# Reading a nanobody interface on a branched-chain amino acid aminotransferase

A phenylalanine sits on a loop of the target, just after a valine and a pair of aspartates, putting an oily ring beside negative charge. The target is a branched-chain amino acid aminotransferase from Bacillales, and the binder is a nanobody (VHH). All structures and binding effects here are computed, and none is measured.

Target sequence: MLKEKITHLIDTNEPLFSIEKAYAVNQGLMNENNEVGNKEWEFPVIERCLKETEEVIIEEQDSFMNQPISYFAKNADEFLYIESNAFETIGVDGIAFETDDVFQTSTVLFGLKVQKKWGPFLKGYFEENVGAKTFSAMFSDKDGLWDVNIPLDHLDGFQSEMPIKDAMDLAYQFIFKLLEAIEAAN

Starting nanobody: EVQLVESGGGLVQAGGSLRLFCAASGFDLEGSSVAWLRQAPGKRREWVALIDLDDDTAYAKSVKDRFTISRDNAKNTVSLQMNSLKPEDTAIYFCAKKNYRKFGSKWSWGQGTQVTVSS

Computed backbone of the complex, before any changes:
Amino acid sequence: MLKEKITHLIDTNEPLFSIEKAYAVNQGLMNENNEVGNKEWEFPVIERCLKETEEVIIEEQDSFMNQPISYFAKNADEFLYIESNAFETIGVDGIAFETDDVFQTSTVLFGLKVQKKWGPFLKGYFEENVGAKTFSAMFSDKDGLWDVNIPLDHLDGFQSEMPIKDAMDLAYQFIFKLLEAIEAAN
Amino acid sequence: EVQLVESGGGLVQAGGSLRLFCAASGFDLEGSSVAWLRQAPGKRREWVALIDLDDDTAYAKSVKDRFTISRDNAKNTVSLQMNSLKPEDTAIYFCAKKNYRKFGSKWSWGQGTQVTVSS
Repeated sequence: MLKEKITHLIDTNEPLFSIEKAYAVNQGLMNENNEVGNKEWEFPVIERCLKETEEVIIEEQDSFMNQPISYFAKNADEFLYIESNAFETIGVDGIAFETDDVFQTSTVLFGLKVQKKWGPFLKGYFEENVGAKTFSAMFSDKDGLWDVNIPLDHLDGFQSEMPIKDAMDLAYQFIFKLLEAIEAAN
Repeated sequence: EVQLVESGGGLVQAGGSLRLFCAASGFDLEGSSVAWLRQAPGKRREWVALIDLDDDTAYAKSVKDRFTISRDNAKNTVSLQMNSLKPEDTAIYFCAKKNYRKFGSKWSWGQGTQVTVSS
């Protein structure tokens, strides 16, 4: 649950993203005047891969995250696979970006560690916040997680020329809010 | 081998109807998301209809209430019924099926079938 994970970060004096600070204040885990550090992204894995084979073309350096997300509109045969230590907080294994050939939308893909029983809630949440028939969420019994595909184009604040790093912020915030909603409905 | 073949295109007068078919071989369309798209001369390819793996449907605003997508699992086909056709519906119509993967999802495409609507 988010509360436990955020409490742990506070207790260990770890920096927080802005959305995490707002959550912590709202939950009474810290006050508004706290000067906890601002978390910066760390990306130990940044891989450009071919969709056809799933083979890694190249392991990119951090500077690739400054490329516009529209890179994948021009290179729709590729996807970008990313890992970050921050993903533990939101319960995802990794995040990928690609462009969908049919809808021409920038798409974020991730494995979400949420119990299978939340399927109807997840689908309702995505229908309300993203749009009917624009996402997919399929539970993988093998991996014990949800394979989720969300069009970034349908999220508030998306711009097709934004840096990939900003698209990551948008995706992170979307998943964080989803987890808040799950926590509130529990 | 995944193969999609469109058929049923042709010339039709404005106000008329036409039914397109998408036939699959090498895989089952049952349980797959299938889209119809069209590309008019000099324009980008645009989607017009979608049937998802649960048989729920969605349509582009320009064709809503005029076009109907449906699935026939026994024949392994998806069809597009097009009613009240307009000259602006003139295009090459493509069928596409989504190949689900955890990452790197890709659509498979047919070759297209021409629809021409005369005034």

Residues are numbered sequentially along each chain, not by an antibody scheme. Mutations are always in the binder, and each chain has its own F103.

## Mutant 1

Q: What does W107L, in CDR3, do to the starting design?

A: The mutant ranks worse. Binder W107 hydrogen-bonds to target D100 and rests against target V102 and F103. Leucine cannot be placed reliably, so its contacts are unknown, but it is smaller and lacks the indole NH, which may explain the loss. The start remains the running best.

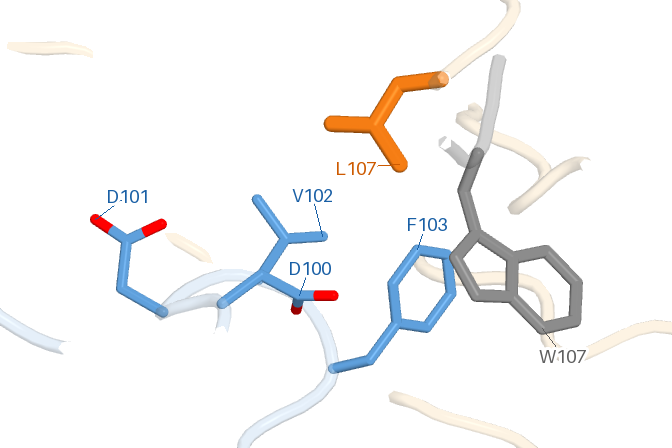
W107L beside target D100, V102 and F103, with the old side chain gray, the new one orange and target residues blue. Only one of the repeated predictions is pictured each time, with dashes for its possible hydrogen bonds; the description keeps to bonds found in a majority of the models.

## Mutant 2

Q: How does F103S, also in CDR3, fare?

A: It is expected to be a far weaker binder and is dropped. Binder F103 lies on a hydrophobic patch formed by target strand residues F79, Y81, A96 and L109. Serine's position is uncertain, but a small polar group is probably poor cover for that surface.

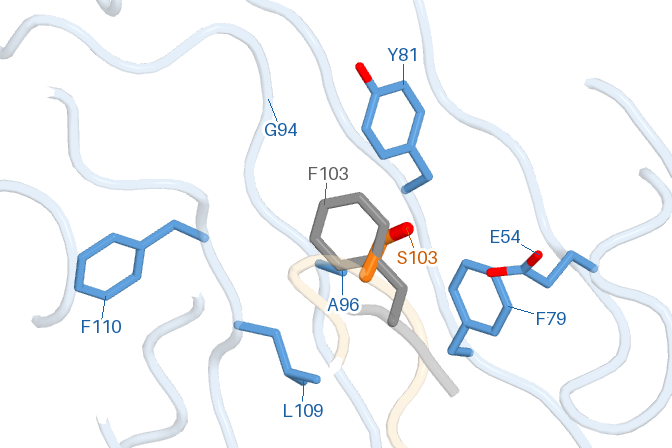
F103S near target F79, Y81, A96 and L109.

## Mutant 3

Q: What happens with F103A?

A: This mutation is computed to be unfavorable, so phenylalanine stays. The model gives alanine no dependable placement. Although nonpolar, a methyl group presumably cannot span target F79, Y81, A96 and L109 as the ring does.

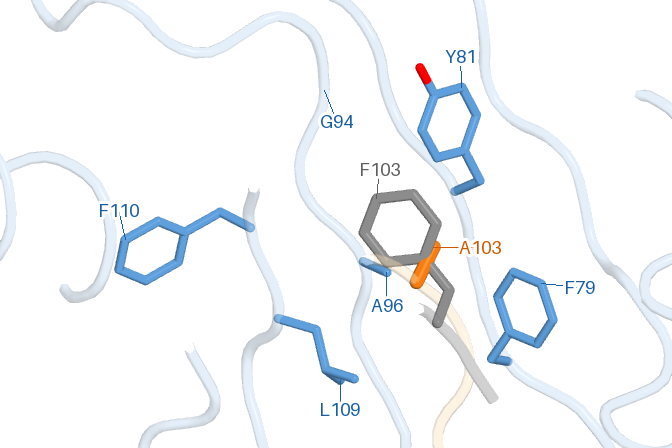
F103A near target F79, Y81, A96 and L109.

## Mutant 4

Q: How does W107R compare with the running best?

A: By the model, it is far less likely to bind, and tryptophan is retained. Arginine's contacts are unresolved. Its charge might seem to suit target D100, but it is probably a poor substitute for an indole against target V102 and F103.

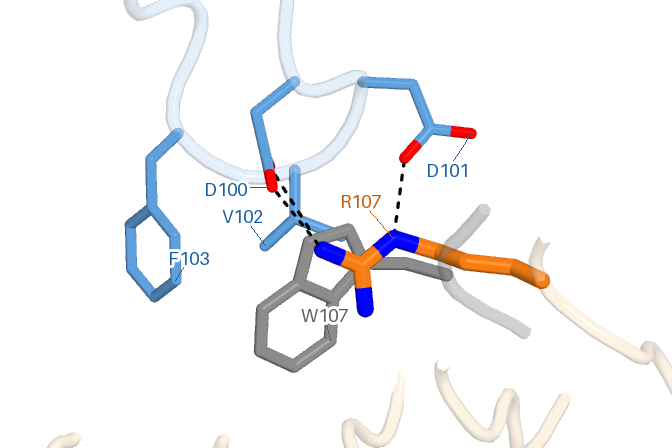
W107R beside target D100, V102 and F103.

## Mutant 5

Q: What is the effect of K102H in CDR3?

A: The mutant ranks about the same and is not kept. Lysine forms a salt bridge with target D93 and touches D147, whereas histidine hydrogen-bonds to both and meets target L145. Elsewhere, binder S105 gains a hydrogen bond to target E98, and binder D52 loses its hold on target K133. These exchanges may cancel out.

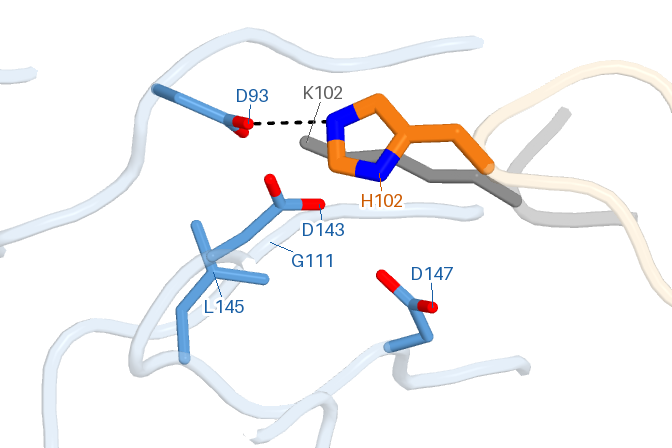
K102H among target D93, L145 and D147.

## Mutant 6

Q: How does F103I fare?

A: A weaker binder is expected, leaving the running best unchanged. The ring's contacts with target F79, Y81, A96 and L109 give way to an uncertain arrangement. Hydrophobicity alone seems insufficient, and a flat ring may fit better than a branched chain.

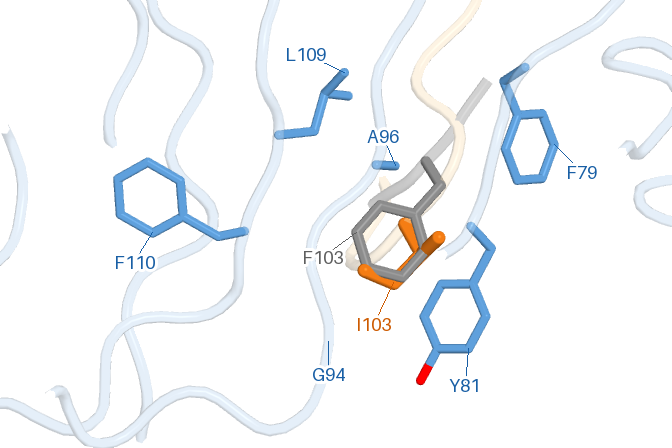
F103I near target F79, Y81, A96 and L109.

## Mutant 7

Q: What does D52W do in CDR2?

A: It is computed to be roughly neutral and is not carried forward. Tryptophan still leans on target K133 but gives up aspartate's salt bridge. Binder D54 pairs with that lysine instead, perhaps compensating, while binder W109 loses contact with target D101.

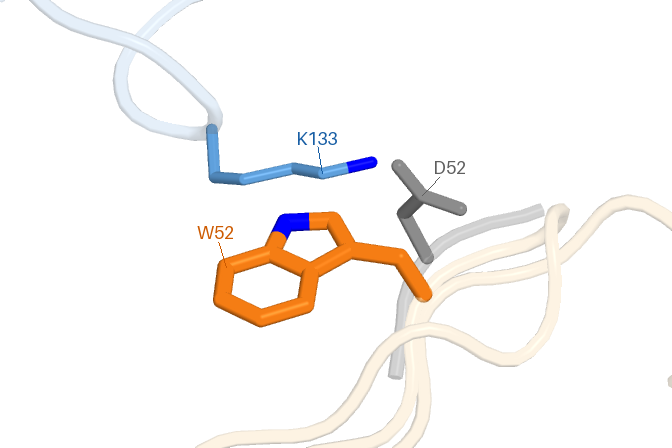
D52W beside target K133.

## Mutant 8

Q: What follows from G104S in CDR3?

A: The mutant ranks better and becomes the running best. Glycine makes a backbone hydrogen bond to target E98, while serine instead lies against target F79. Binder S105 adds a hydrogen bond to E98, and binder R101 gains a salt bridge to target E54. A side chain here may both fill space and steady the loop.

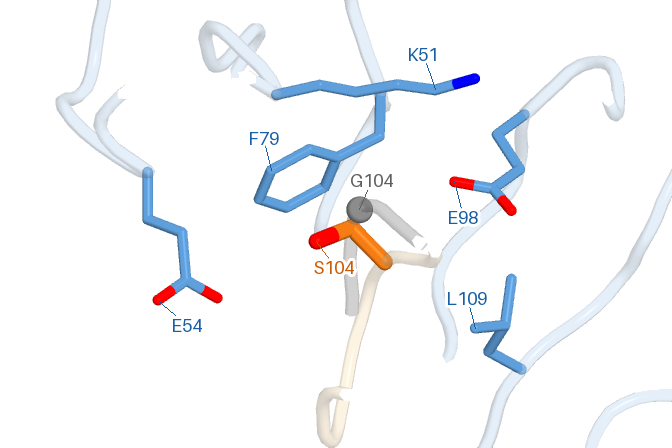
G104S near target E54, F79 and E98.

## Mutant 9

Q: How does S104I compare with the serine version?

A: The model finds it about as likely to bind, so serine stays. Isoleucine keeps the contact with target F79 and also reaches K51 and E54. Binder K106 gains a hydrogen bond to the target E52 backbone, but binder R101 loses its bond to the K51 backbone and its packing against E54. The extra bulk seems only to redistribute contacts.

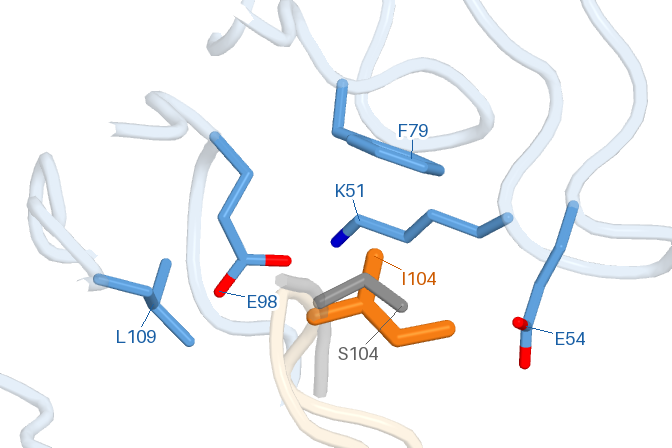
S104I near target K51, E54 and F79.

## Mutant 10

Q: What is the effect of Y100V in CDR3?

A: It ranks about level with the running best and is set aside. Tyrosine covers target S136 and M138, while valine makes no lasting contact. The salt bridge from binder R101 to target E54 also goes, as does the contact of binder K102 with target D147. The contacts do not explain why these losses are tolerated.

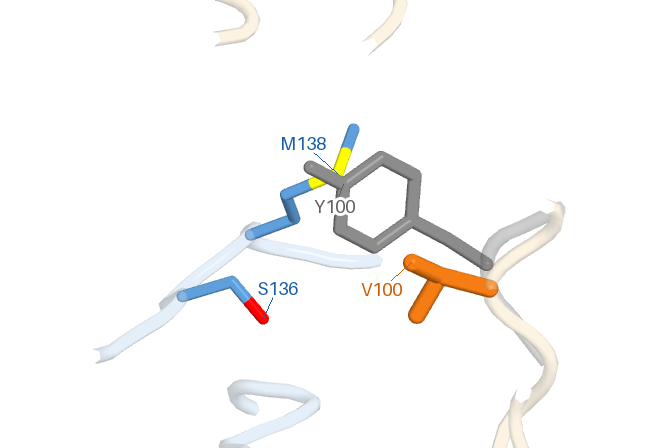
Y100V beside target S136 and M138.

## Mutant 11

Q: What happens with F103L?

A: The mutant is less likely to bind, by the model, and is dropped. In the running best, the ring sits against target Y81, G94 and A96. Leucine touches target F79 and Y81 but misses G94 and A96. Together with serine, alanine and isoleucine, it suggests that this patch prefers a broad aromatic face.

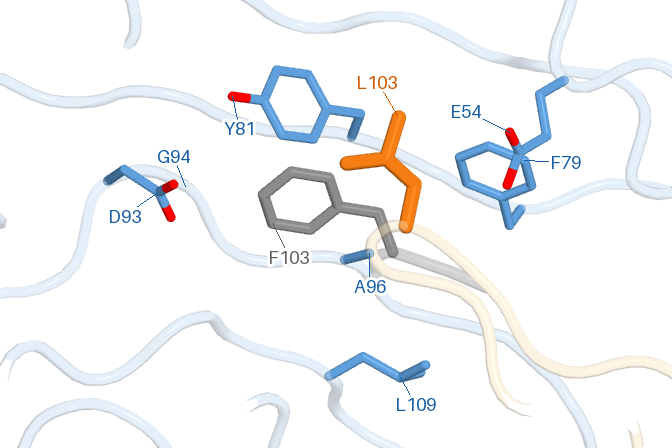
F103L near target F79, Y81, G94 and A96.

## Mutant 12

Q: How does the CDR3 charge reversal R101E fare?

A: Binding is expected to be about as strong, and arginine is retained. Arginine hydrogen-bonds to the target K51 backbone and pairs with target E54. Glutamate still touches E54, now with like charges close together. Binder K106 gains a bond to the target E52 backbone, while binder K102 leaves target D147. The salt bridge to E54 apparently contributes little.

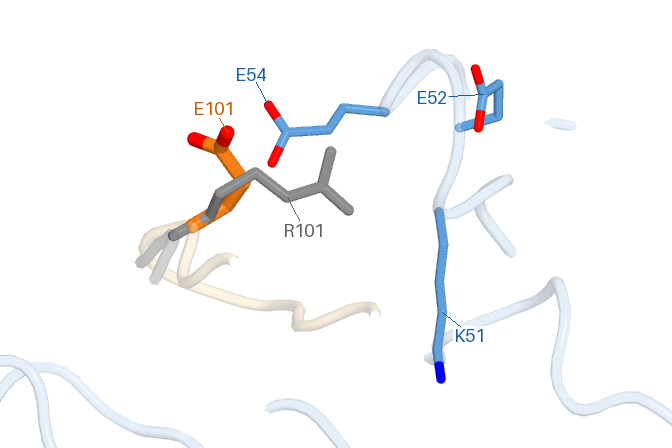
R101E beside target K51, E52 and E54.

## Mutant 13

Q: What does K106T do in CDR3?

A: The mutation is computed to be favorable and joins G104S in the running best. Lysine's salt bridge to target E52 is replaced by threonine resting on target K51, and binder R101 loses its salt bridge to target E54. Removing a positive charge near K51 may help, though the contacts leave the cause open.

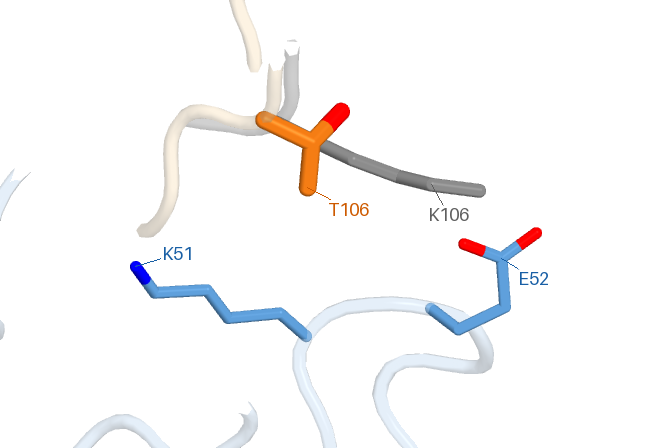
K106T beside target K51 and E52.

## Mutant 14

Q: How does D56E + Y100Q, spanning CDR2 and CDR3, fare?

A: This mutant is expected to be a stronger binder, and both mutations are carried forward. Binder position 56 touches target K133 before and after. At binder position 100, tyrosine's contact with target S136 and M138 gives way to a hydrogen bond from glutamine to target N149. Pairing amides is a plausible gain, but neither mutation is tested alone.

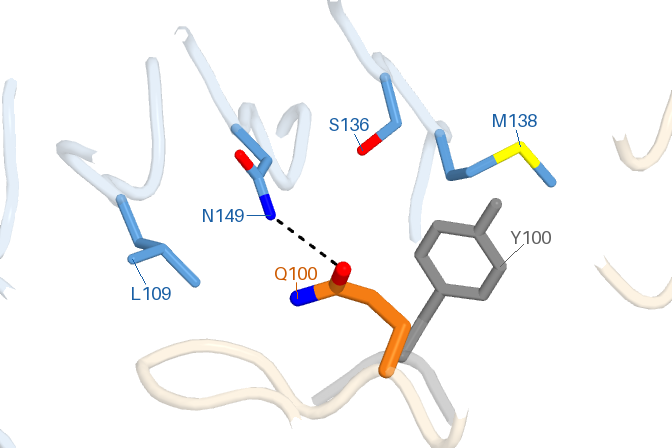
Y100Q near target S136, M138 and N149.

## Mutant 15

Q: What follows from L50M + Q100V, in CDR2 and CDR3?

A: The pair ranks worse and is dropped. Methionine contacts target F103 as leucine does, while valine only grazes target S136 and N149 and loses glutamine's hydrogen bond. Binder D54 gains a salt bridge to target K133, and binder T57 loses its backbone bond to that lysine. The missing N149 bond may matter, but the mutations' effects cannot be separated.

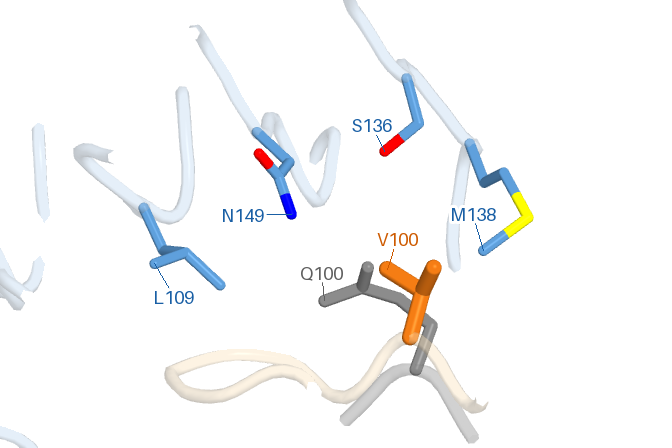
Q100V near target S136, M138 and N149.

## Mutant 16

Q: What is the effect of D52N in CDR2?

A: By the model, this mutant is more likely to bind, and it becomes the running best. Aspartate by now only brushes target K133, whereas asparagine hydrogen-bonds to its backbone. Binder L50 gains contact with target K133 and T134, and binder D54 pairs with target K123, although binder T57 loses its backbone bond to K133. Since tryptophan earlier removes the charge without benefit, the amide's fit probably matters more than neutrality.

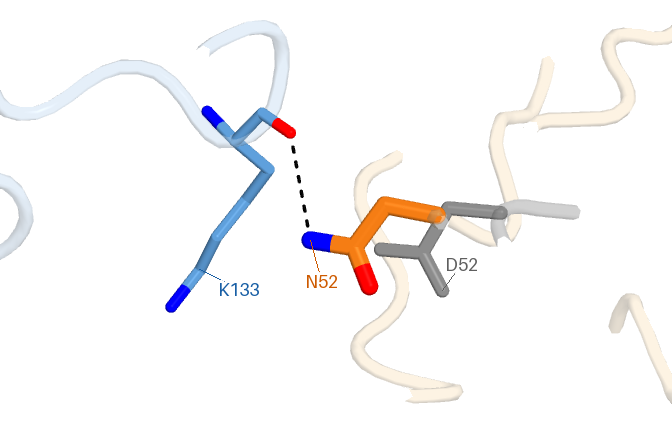
D52N beside target K133.

## The overall best

The best design carries D52N + D56E + Y100Q + G104S + K106T. It ranks far better than the start, and its interface is predicted with confidence.

Final sequence: EVQLVESGGGLVQAGGSLRLFCAASGFDLEGSSVAWLRQAPGKRREWVALINLDDETAYAKSVKDRFTISRDNAKNTVSLQMNSLKPEDTAIYFCAKKNQRKFSSTWSWGQGTQVTVSS

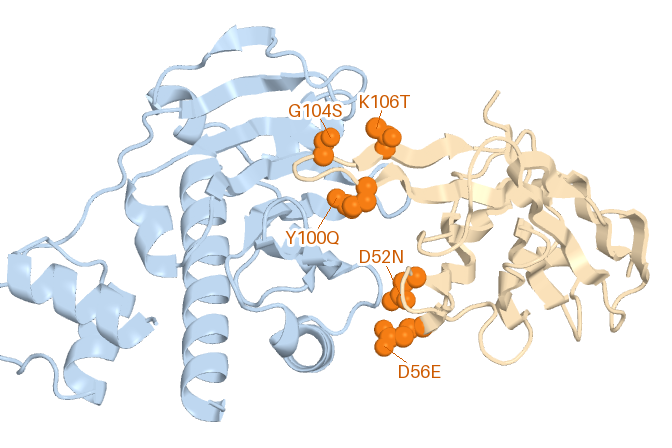
The final complex, with the target pale blue, the binder pale orange and side chains that differ from the start as orange spheres.

## What this target wants from a binder

The predictions favor aromatic anchors in CDR3: binder F103 on the target strands around Y81, G94 and A96, and binder W107 on the target loop bearing D100, V102 and F103. Binder framework residues L37, W47 and W109 also cover that loop, and binder K98 pairs with target D100, though these positions are untested.

Around the anchors, the model prefers uncharged polar side chains: binder S104 against target F79, binder T106 against target K51, and binder N52 at the target K133 backbone. Binder Q100, reaching target N149, is favored in combination with binder E56. There is some latitude, since histidine at binder position 102, glutamate at 101 and isoleucine in place of serine at 104 change little.

The predictions argue against small or aliphatic replacements for binder F103, leucine or arginine in place of W107, and the pair L50M + Q100V. They also caution against judging a design by its salt bridges, several of which are lost here without a predicted penalty.